Q: What surface of the target does this binder cover?

A: Mostly β-strands and their adjoining loops, where hydrophobic side chains lie among arginines. The target is a DUF6314 domain-containing protein from Actinomycetes, and its partner is a 63-residue minibinder.

Q: Here is the target: MSEEQHGVADFLRGRWRVRRRVVDHRAGQEGAFTGWAVFADDPESGQLAYHEEGEVELGGVRRPATRSLRYAERGADVLDVTFADGREFYRLRLGEGGWSADHWCSPDTYLVAGRITGPDSYTERWRATGPAKDYELLTDYERDGGPEGP

And the starting binder: MEIERAIPDELPQWLGISDEEEPVEEVENEDGEKGLKYELADDVYLVVYYDENLHFSSWKVER

A model of the two together, with the target as the first chain:
């Protein structure tokens, strides 16, 4: 974490280039996603609105894909993460250059591990396991200048 | 379909399945899980399986 970062929200805020592997261990299938993501302040709620958009490749076919989350700051190192519809997802606690958390939604377990790899890069791994599931999302984020105004 | 309500913002959307897409077929795997089959391209299909609680289970690409 750079000395200029005052909290995890400040580190995340902005636009990112995204590359993700989607691996389903139960079905033995793998997909890839390439796109961009933005953590943007929502002045109405005071939360960071996360939105990603890009293309997923499955079986040699590319398709558009999007995903949205909400991050509510609870402290300099703590964010509550929810789905776009407000349902609880997990609590992100920054420590030792990254974060880890578990989320239980009976009978399944979801584990997240994030790792800050530089002032402009981080990775995030999700592992979902349960009686009927076993999949991973392995994502690389690199900070993107993004579209800046003319 | 009820499956969309159970996991509206989870992994299947990351696989590029929008709320507006209709499956071309409903199937069932050997474990009795319901699957929704989507056409990705000519003769290429994505099957998304859901467990008895309608949570996402797994996916498979078929040709």
């Amino acid at each position: 974490m750079s000395e200029e970062q005052h909290g995890v929200a400040d580190f995340l805020r902005g636009r990112w280039r995204v590359r993700r592997r989607v691996v389903d261990h139960r079905a033995g299938q793998e997909g890839a996603f390439t796109g961009w993501a933005v953590f943007a302040d929502d002045p109405e709620s005071g939360q960071l609105a996360y939105h990603e958009e890009g293309e997923v490749e499955l079986g040699g076919v590319r398709r558009p894909a999007t995903r949205s989350l909400r991050y509510a700051e609870r402290g300099a190192d703590v964010l509550d993460v929810t789905f776009a519809d407000g349902r609880e997802f997990y609590r992100l606690r920054l420590g030792e250059g990254g974060w880890s958390a578990d989320h239980w939604c009976s009978p399944d377990t979801y584990l997240v591990a994030g790792r800050i790899t530089g002032p402009d890069s981080y990775t995030e791994r999700w592992r979902a396991t349960g009686p009927a599931k076993d999949y991973e999302l392995l994502t690389d984020y690199e900070r993107d200048g993004g579209p800046e105004g003319p | 379909m009820e499956i969309e309500r159970a996991i509206p913002d989870e992994l299947p959307q990351w696989l590029g399945i929008s709320d507006e897409e209709e499956p071309v077929e409903e199937v069932e795997n050997e474990d009795g899980e319901k699957g929704l089959k989507y056409e990705l391209a000519d003769d290429v299909y994505l099957v998304v399986y859901y467990d008895e609680n309608l949570h996402f289970s797994s996916w498979k690409v078929e040709r």

How much is known from experiment?

A: Nothing: the structures and binding outcomes are all computed predictions. Mutations are always in the binder, and the residues they touch are the target's.

Q: Valine 44 touches Val61, aspartate 51 lies near Asp108, and phenylalanine 56 contacts Lys133 and Tyr135. Does mutating them to glycine, histidine and serine, respectively, improve affinity?

A: No, predicted affinity drops sharply, with no reliable binding pose. Stripping away two hydrophobic contacts may be responsible.

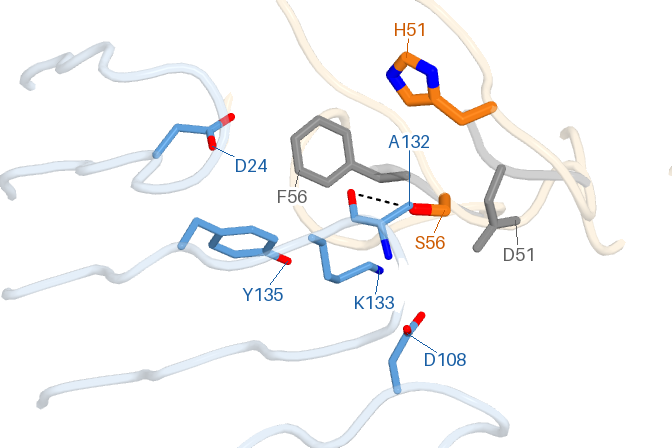
Phenylalanine 56 to serine and aspartate 51 to histidine near Asp108 and Tyr135, with old side chains gray, new ones orange and target residues blue. Each close-up shows one of several predicted models, with close polar atoms joined by dashes; the text counts only contacts that most of the models share.

Q: Are leucine 15 to tyrosine, glycine 16 to glutamate and serine 58 to tryptophan an improvement or a regression? The originals meet Leu58, Arg63 and, faintly, Arg26.

A: A predicted regression, with uncertain docking. The larger side chains may not fit.

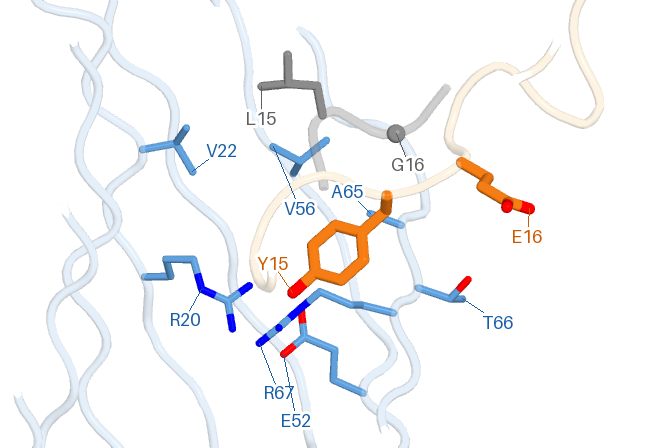
Leucine 15 to tyrosine and glycine 16 to glutamate, overlaid on the earlier pose near Val22 and Val56.

Q: Which way would binding move with leucine 15 to glutamine, aspartate 51 to serine and lysine 60 to tyrosine? Their neighbors are Leu58, Asp108 and Gln29.

A: Downward, the prediction says, and the pose is unsettled. Polar glutamine may suit Leu58 poorly.

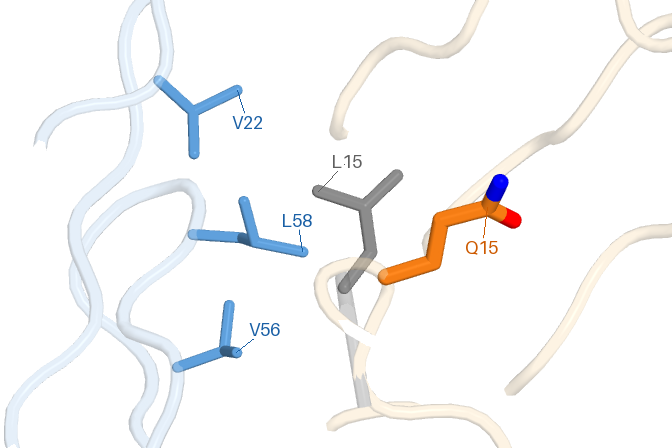
Leucine 15 to glutamine near Val22, Val56 and Leu58.

Q: In the helix, what is the impact of glutamine 13 to serine and tryptophan 14 to phenylalanine? Glutamine grazes Thr66, while tryptophan rests against Arg67 and Leu137.

A: Negligible, as modelled. Phenylalanine keeps both contacts and adds Arg20, so a smaller ring seems sufficient.

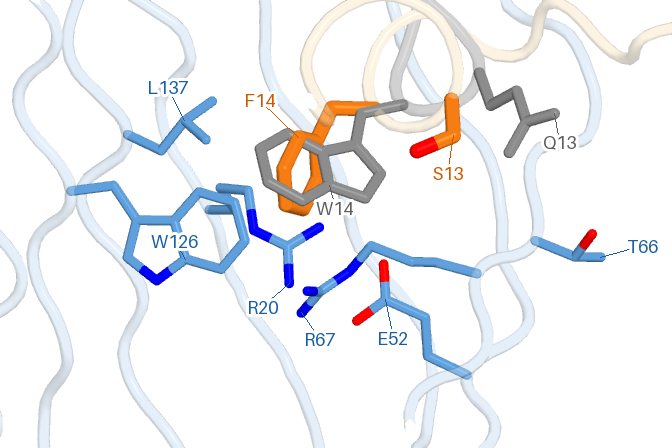
Tryptophan 14 to phenylalanine and glutamine 13 to serine near Arg20, Arg67 and Leu137.

Q: What happens with aspartate 9 to alanine? This loop residue touches Phe83 and hydrogen-bonds to Ala84's backbone.

A: Predicted binding is roughly unchanged. Alanine keeps only the Phe83 contact, suggesting the hydrogen bond is dispensable.

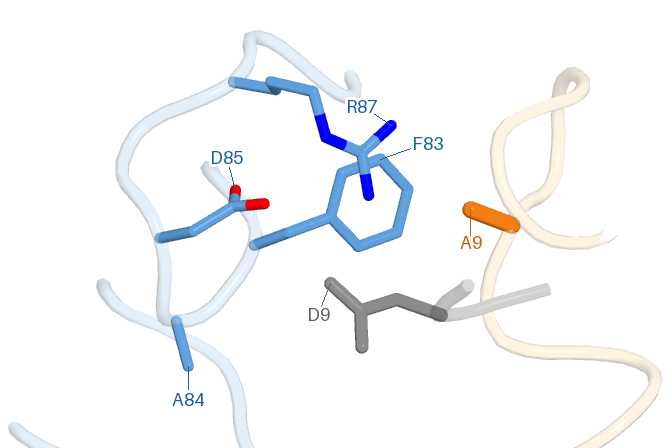
Aspartate 9 to alanine near Phe83 and Ala84.

Q: Is histidine 55 to valine neutral? This loop histidine skims Cys105, Ser106, Asp108 and Lys133.

A: No, it is predicted to help, and this variant becomes the best design so far. Valine only brushes Asp108, Tyr110 and Lys133, so the contacts don't explain the gain.

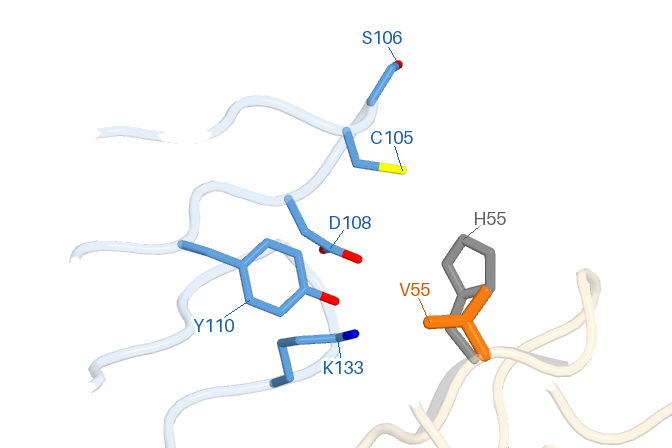
Histidine 55 to valine near Asp108, Tyr110 and Lys133.

Q: Building on that, does isoleucine 7 to alanine improve affinity? The isoleucine just reaches Arg87.

A: No, computed affinity drops. Alanine settles against Tyr110, while binder Arg63 loses its hydrogen bond to target Gly59, perhaps because the binder shifts.

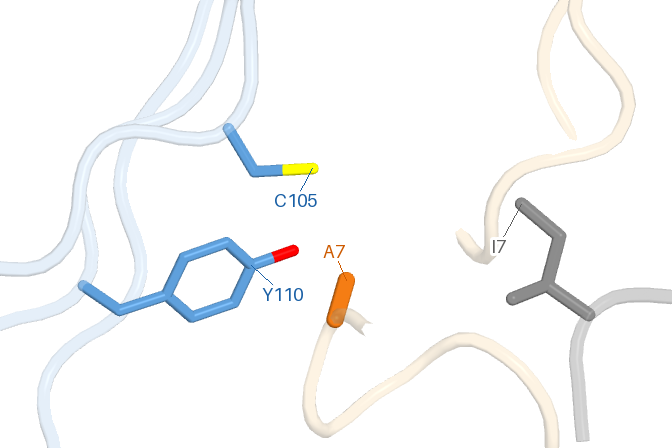
Isoleucine 7 to alanine near Cys105 and Tyr110, with the old binder overlaid on the new pose.

Q: Are valine 44 to tyrosine and arginine 63 to methionine a step forward or back? The originals contact Val61 and Gly59.

A: A large predicted step back, without a dependable pose. Crowding at Val61 or the missing hydrogen bond could contribute.

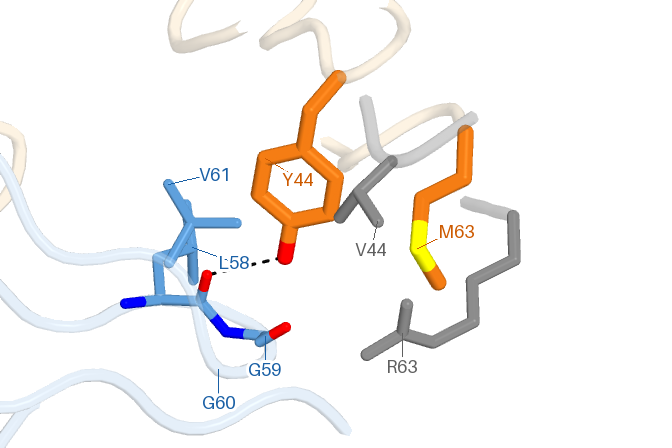
Valine 44 to tyrosine and arginine 63 to methionine near Gly59 and Val61.

Q: Where would glycine 16 to phenylalanine take binding? The glycine's backbone hydrogen-bonds to target Arg63.

A: Far downward in the model, and no clear pose emerges. This spot just after the helix probably needs glycine's small size or backbone flexibility.

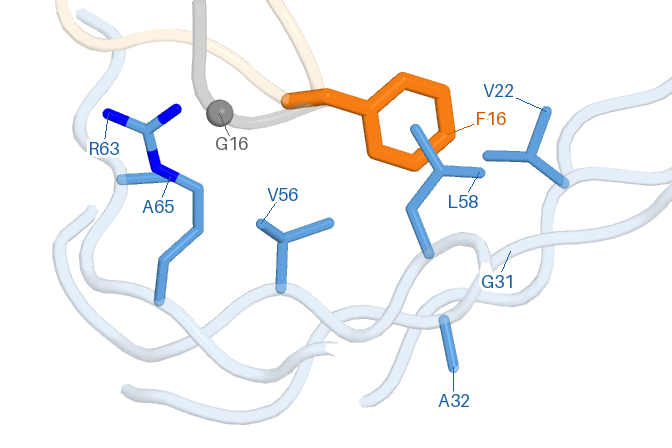
Glycine 16 to phenylalanine near target Val56, Leu58 and Arg63.

Q: How would you describe the impact of isoleucine 7 to alanine, glutamine 13 to isoleucine and serine 57 to threonine? The first two graze Arg87 and Thr66; serine hydrogen-bonds to Arg26.

A: Negative, by prediction. Alanine brushes Phe83, isoleucine meets Arg67, and threonine trades the Arg26 bond for contact with Ala132. The alanine mutation, unfavorable alone, may explain the decline.

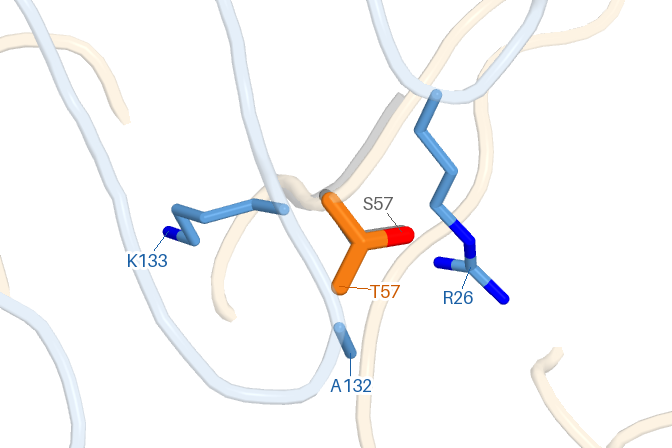
Serine 57 to threonine near Arg26 and Ala132.

Q: What happens with leucine 46 to isoleucine, on a strand lying against Leu58?

A: Modelled binding weakens. Isoleucine hardly reaches Leu58, suggesting that shape matters here as well as hydrophobicity.

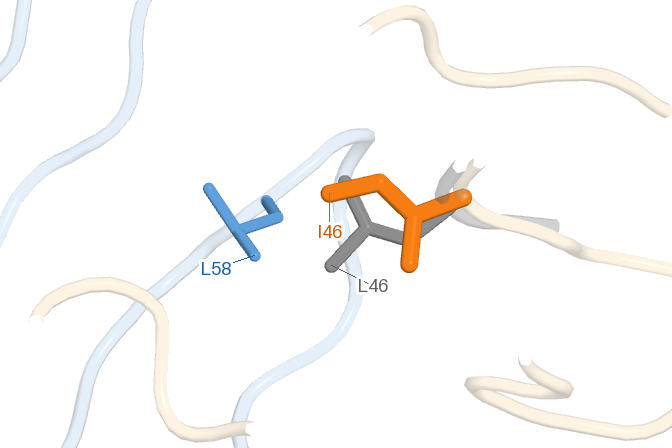
Leucine 46 to isoleucine beside Leu58.

Q: Is combining isoleucine 7 to leucine with phenylalanine 56 to valine neutral? Isoleucine skims Arg87; phenylalanine contacts Lys133 and Tyr135.

A: Yes, it is predicted to be. Leucine reaches Trp126, and valine's backbone bonds to Lys133 and Tyr135. Binder Trp14 loses Val22 and Tyr135, possibly offsetting the gains.

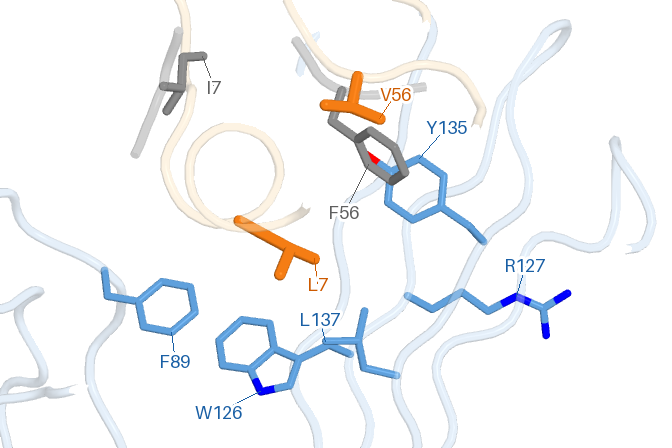
Isoleucine 7 to leucine and phenylalanine 56 to valine near Trp126 and Tyr135, with the old binder overlaid.

Q: Do aspartate 9 to leucine and phenylalanine 56 to tryptophan improve affinity? Aspartate now only grazes Phe83, while phenylalanine leans on Tyr135.

A: Yes, predicted affinity improves, and both carry forward. Leucine nestles among Phe89, Tyr110, Trp126 and Tyr135; tryptophan keeps just the backbone bond to Lys133. Filling that aromatic pocket plausibly helps, though neither mutation is tested alone.

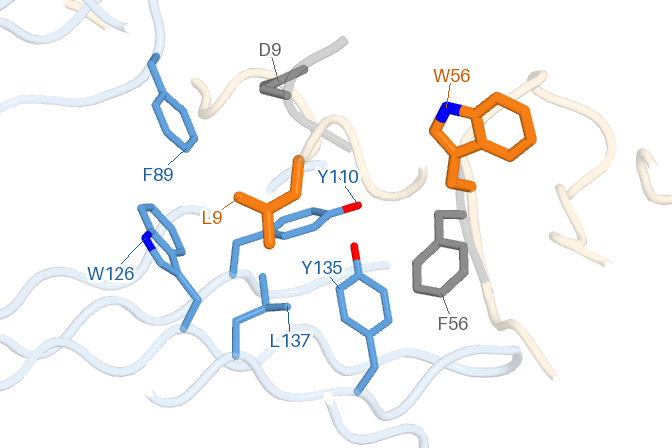
Aspartate 9 to leucine and phenylalanine 56 to tryptophan near Phe89, Tyr110 and Trp126, with the old binder overlaid.

Q: Are glutamate 4 to arginine and leucine 11 to isoleucine an improvement or a regression? Glutamate has no stable partner; leucine touches Tyr135.

A: A large computed regression. Neither new residue holds a contact, and binder Leu9 loses Phe89 and Tyr110, suggesting that it is partly unseated.

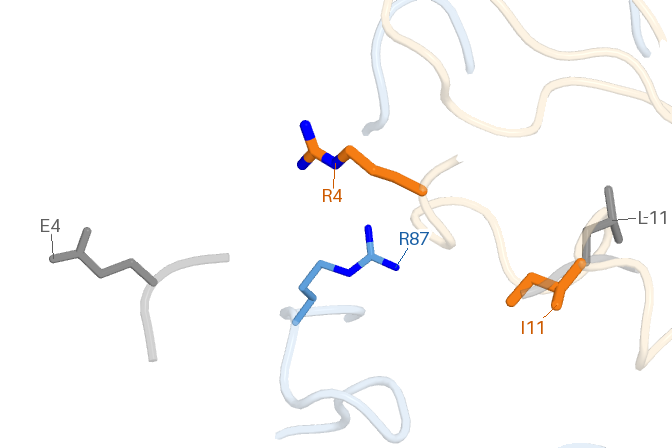
Glutamate 4 to arginine and leucine 11 to isoleucine, with target Arg87 and the old binder overlaid.

Q: Which way would binding go with arginine 5 to glutamate, glutamate 10 to glutamine and glutamate 21 to arginine? The arginine has no lasting contact; the glutamates pair with target Arg87 and Arg63.

A: Steeply downward, as predicted. Both salt bridges vanish, binder Arg21 faces a like charge, and binder Leu9 loses most pocket contacts. Charge mismatch probably contributes.

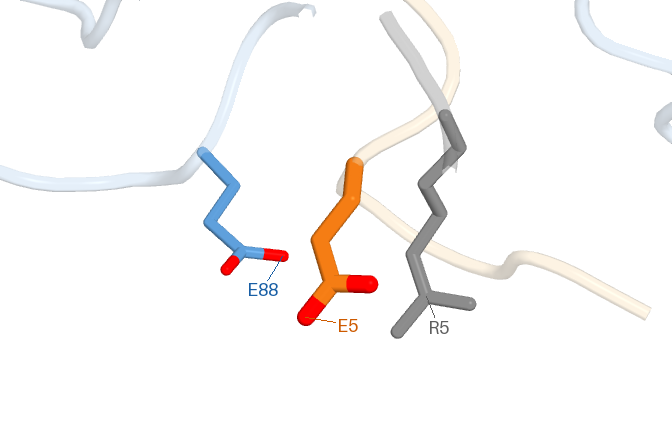
Arginine 5 to glutamate near Glu88, with the old binder overlaid.

Q: What is the effect of glutamate 4 to arginine, isoleucine 7 to alanine and valine 55 to arginine? Glutamate is unengaged, isoleucine now contacts Phe83, Arg87, Glu88 and Phe89, and valine brushes Asp108.

A: Negligible in the prediction. Binder Arg55 forms a salt bridge with Asp108, but lost isoleucine packing and binder Arg4's approach to target Arg87 may cancel any benefit.

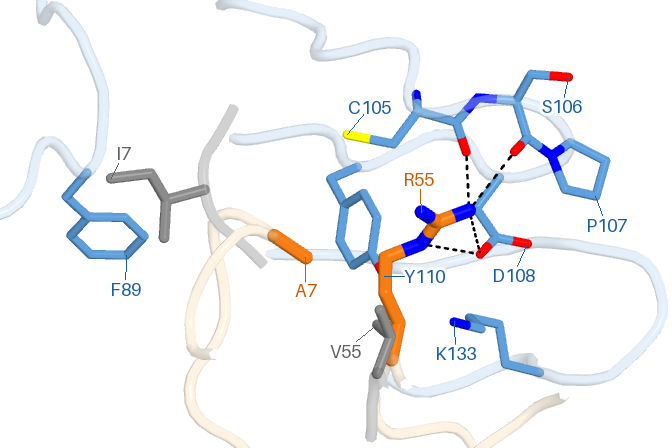
Valine 55 to arginine and isoleucine 7 to alanine near Phe89, Asp108 and Tyr110.

Q: What happens with the binder's valine 61 to glutamine? It sits on a strand against Leu58 and Gly59.

A: Expected binding gets much weaker. The backbone bond to Gln29 survives, but both packing contacts disappear, pointing to a need for a nonpolar side chain.

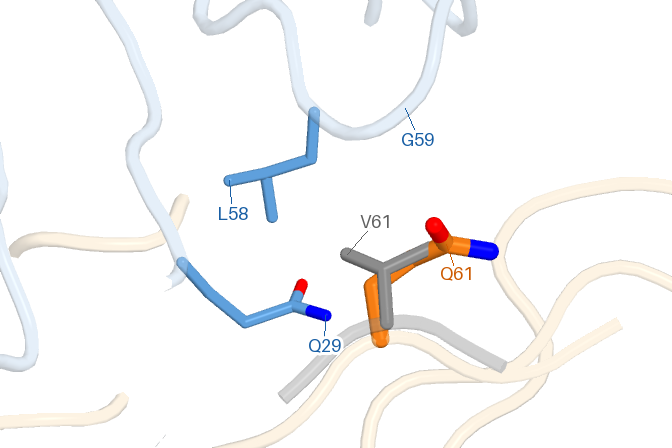
Valine 61 to glutamine near Gln29, Leu58 and Gly59.

Q: Are proline 8 to phenylalanine and serine 57 to tyrosine neutral together? Proline touches Cys105; serine touches Ala132 and Lys133.

A: No, they are predicted to be very detrimental, leaving no trustworthy pose. Either ring might be too bulky.

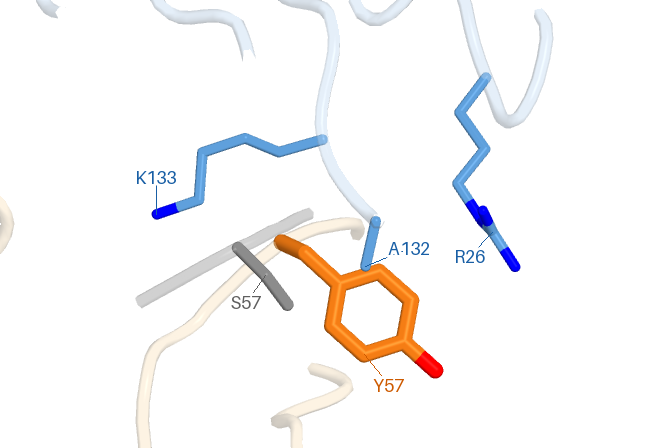
Serine 57 to tyrosine near Arg26, Ala132 and Lys133.

Q: Do leucine 11 to isoleucine, tryptophan 14 to leucine and valine 55 to arginine improve affinity? Leucine touches Tyr135, tryptophan contacts Arg20, Arg67, Trp126 and Leu137, and valine skims Asp108.

A: Yes, predicted affinity improves, and all three are kept. The helix positions retain those contacts except Trp126. Arginine pairs with Asp108 and hydrogen-bonds to the backbones of Cys105 and Ser106. That network may help, but no variant isolates it. The same isoleucine appears in a much poorer variant, so context seems to matter.

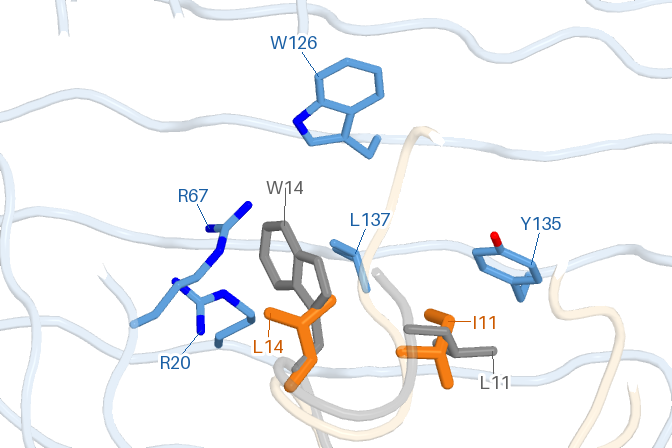
Tryptophan 14 to leucine and leucine 11 to isoleucine near Arg20, Arg67, Tyr135 and Leu137.

Q: Which design is best overall?

A: That one, predicted to bind far better than the start. It carries Leu9, Ile11, Leu14, Arg55 and Trp56: MEIERAIPLEIPQLLGISDEEEPVEEVENEDGEKGLKYELADDVYLVVYYDENLRWSSWKVER

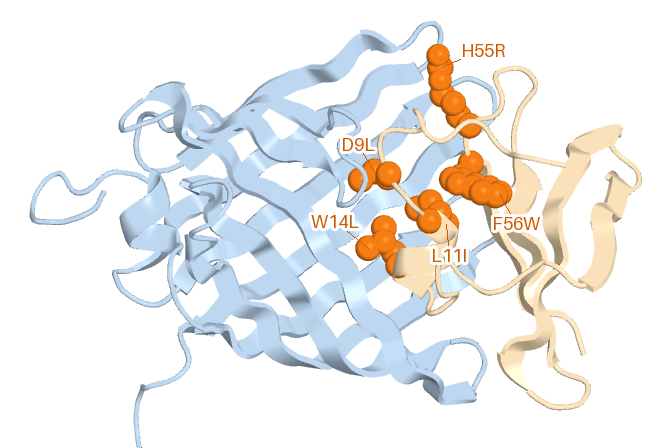
The final complex, with the target pale blue, the binder pale orange and mutated side chains as orange spheres.

Q: What does this target want from a binder?

A: The predictions favor hydrophobic side chains on two patches. Binder Leu9 fills the aromatic pocket, with Ile11 and Leu14 alongside. Binder Leu15, Val44, Leu46 and Val61 cover the region around target Leu58 and Val61. Around these patches, the favored design matches charges: binder Glu10, Glu21 and Arg55 face target Arg87, Arg63 and Asp108.

On the binder, the predictions argue against bulk at Gly16, a polar replacement for Val61 and altered branching at Leu46. Less certainly, since those mutations come in groups, they favor keeping Val44, a small residue at position 57 and the glutamates that face target arginines.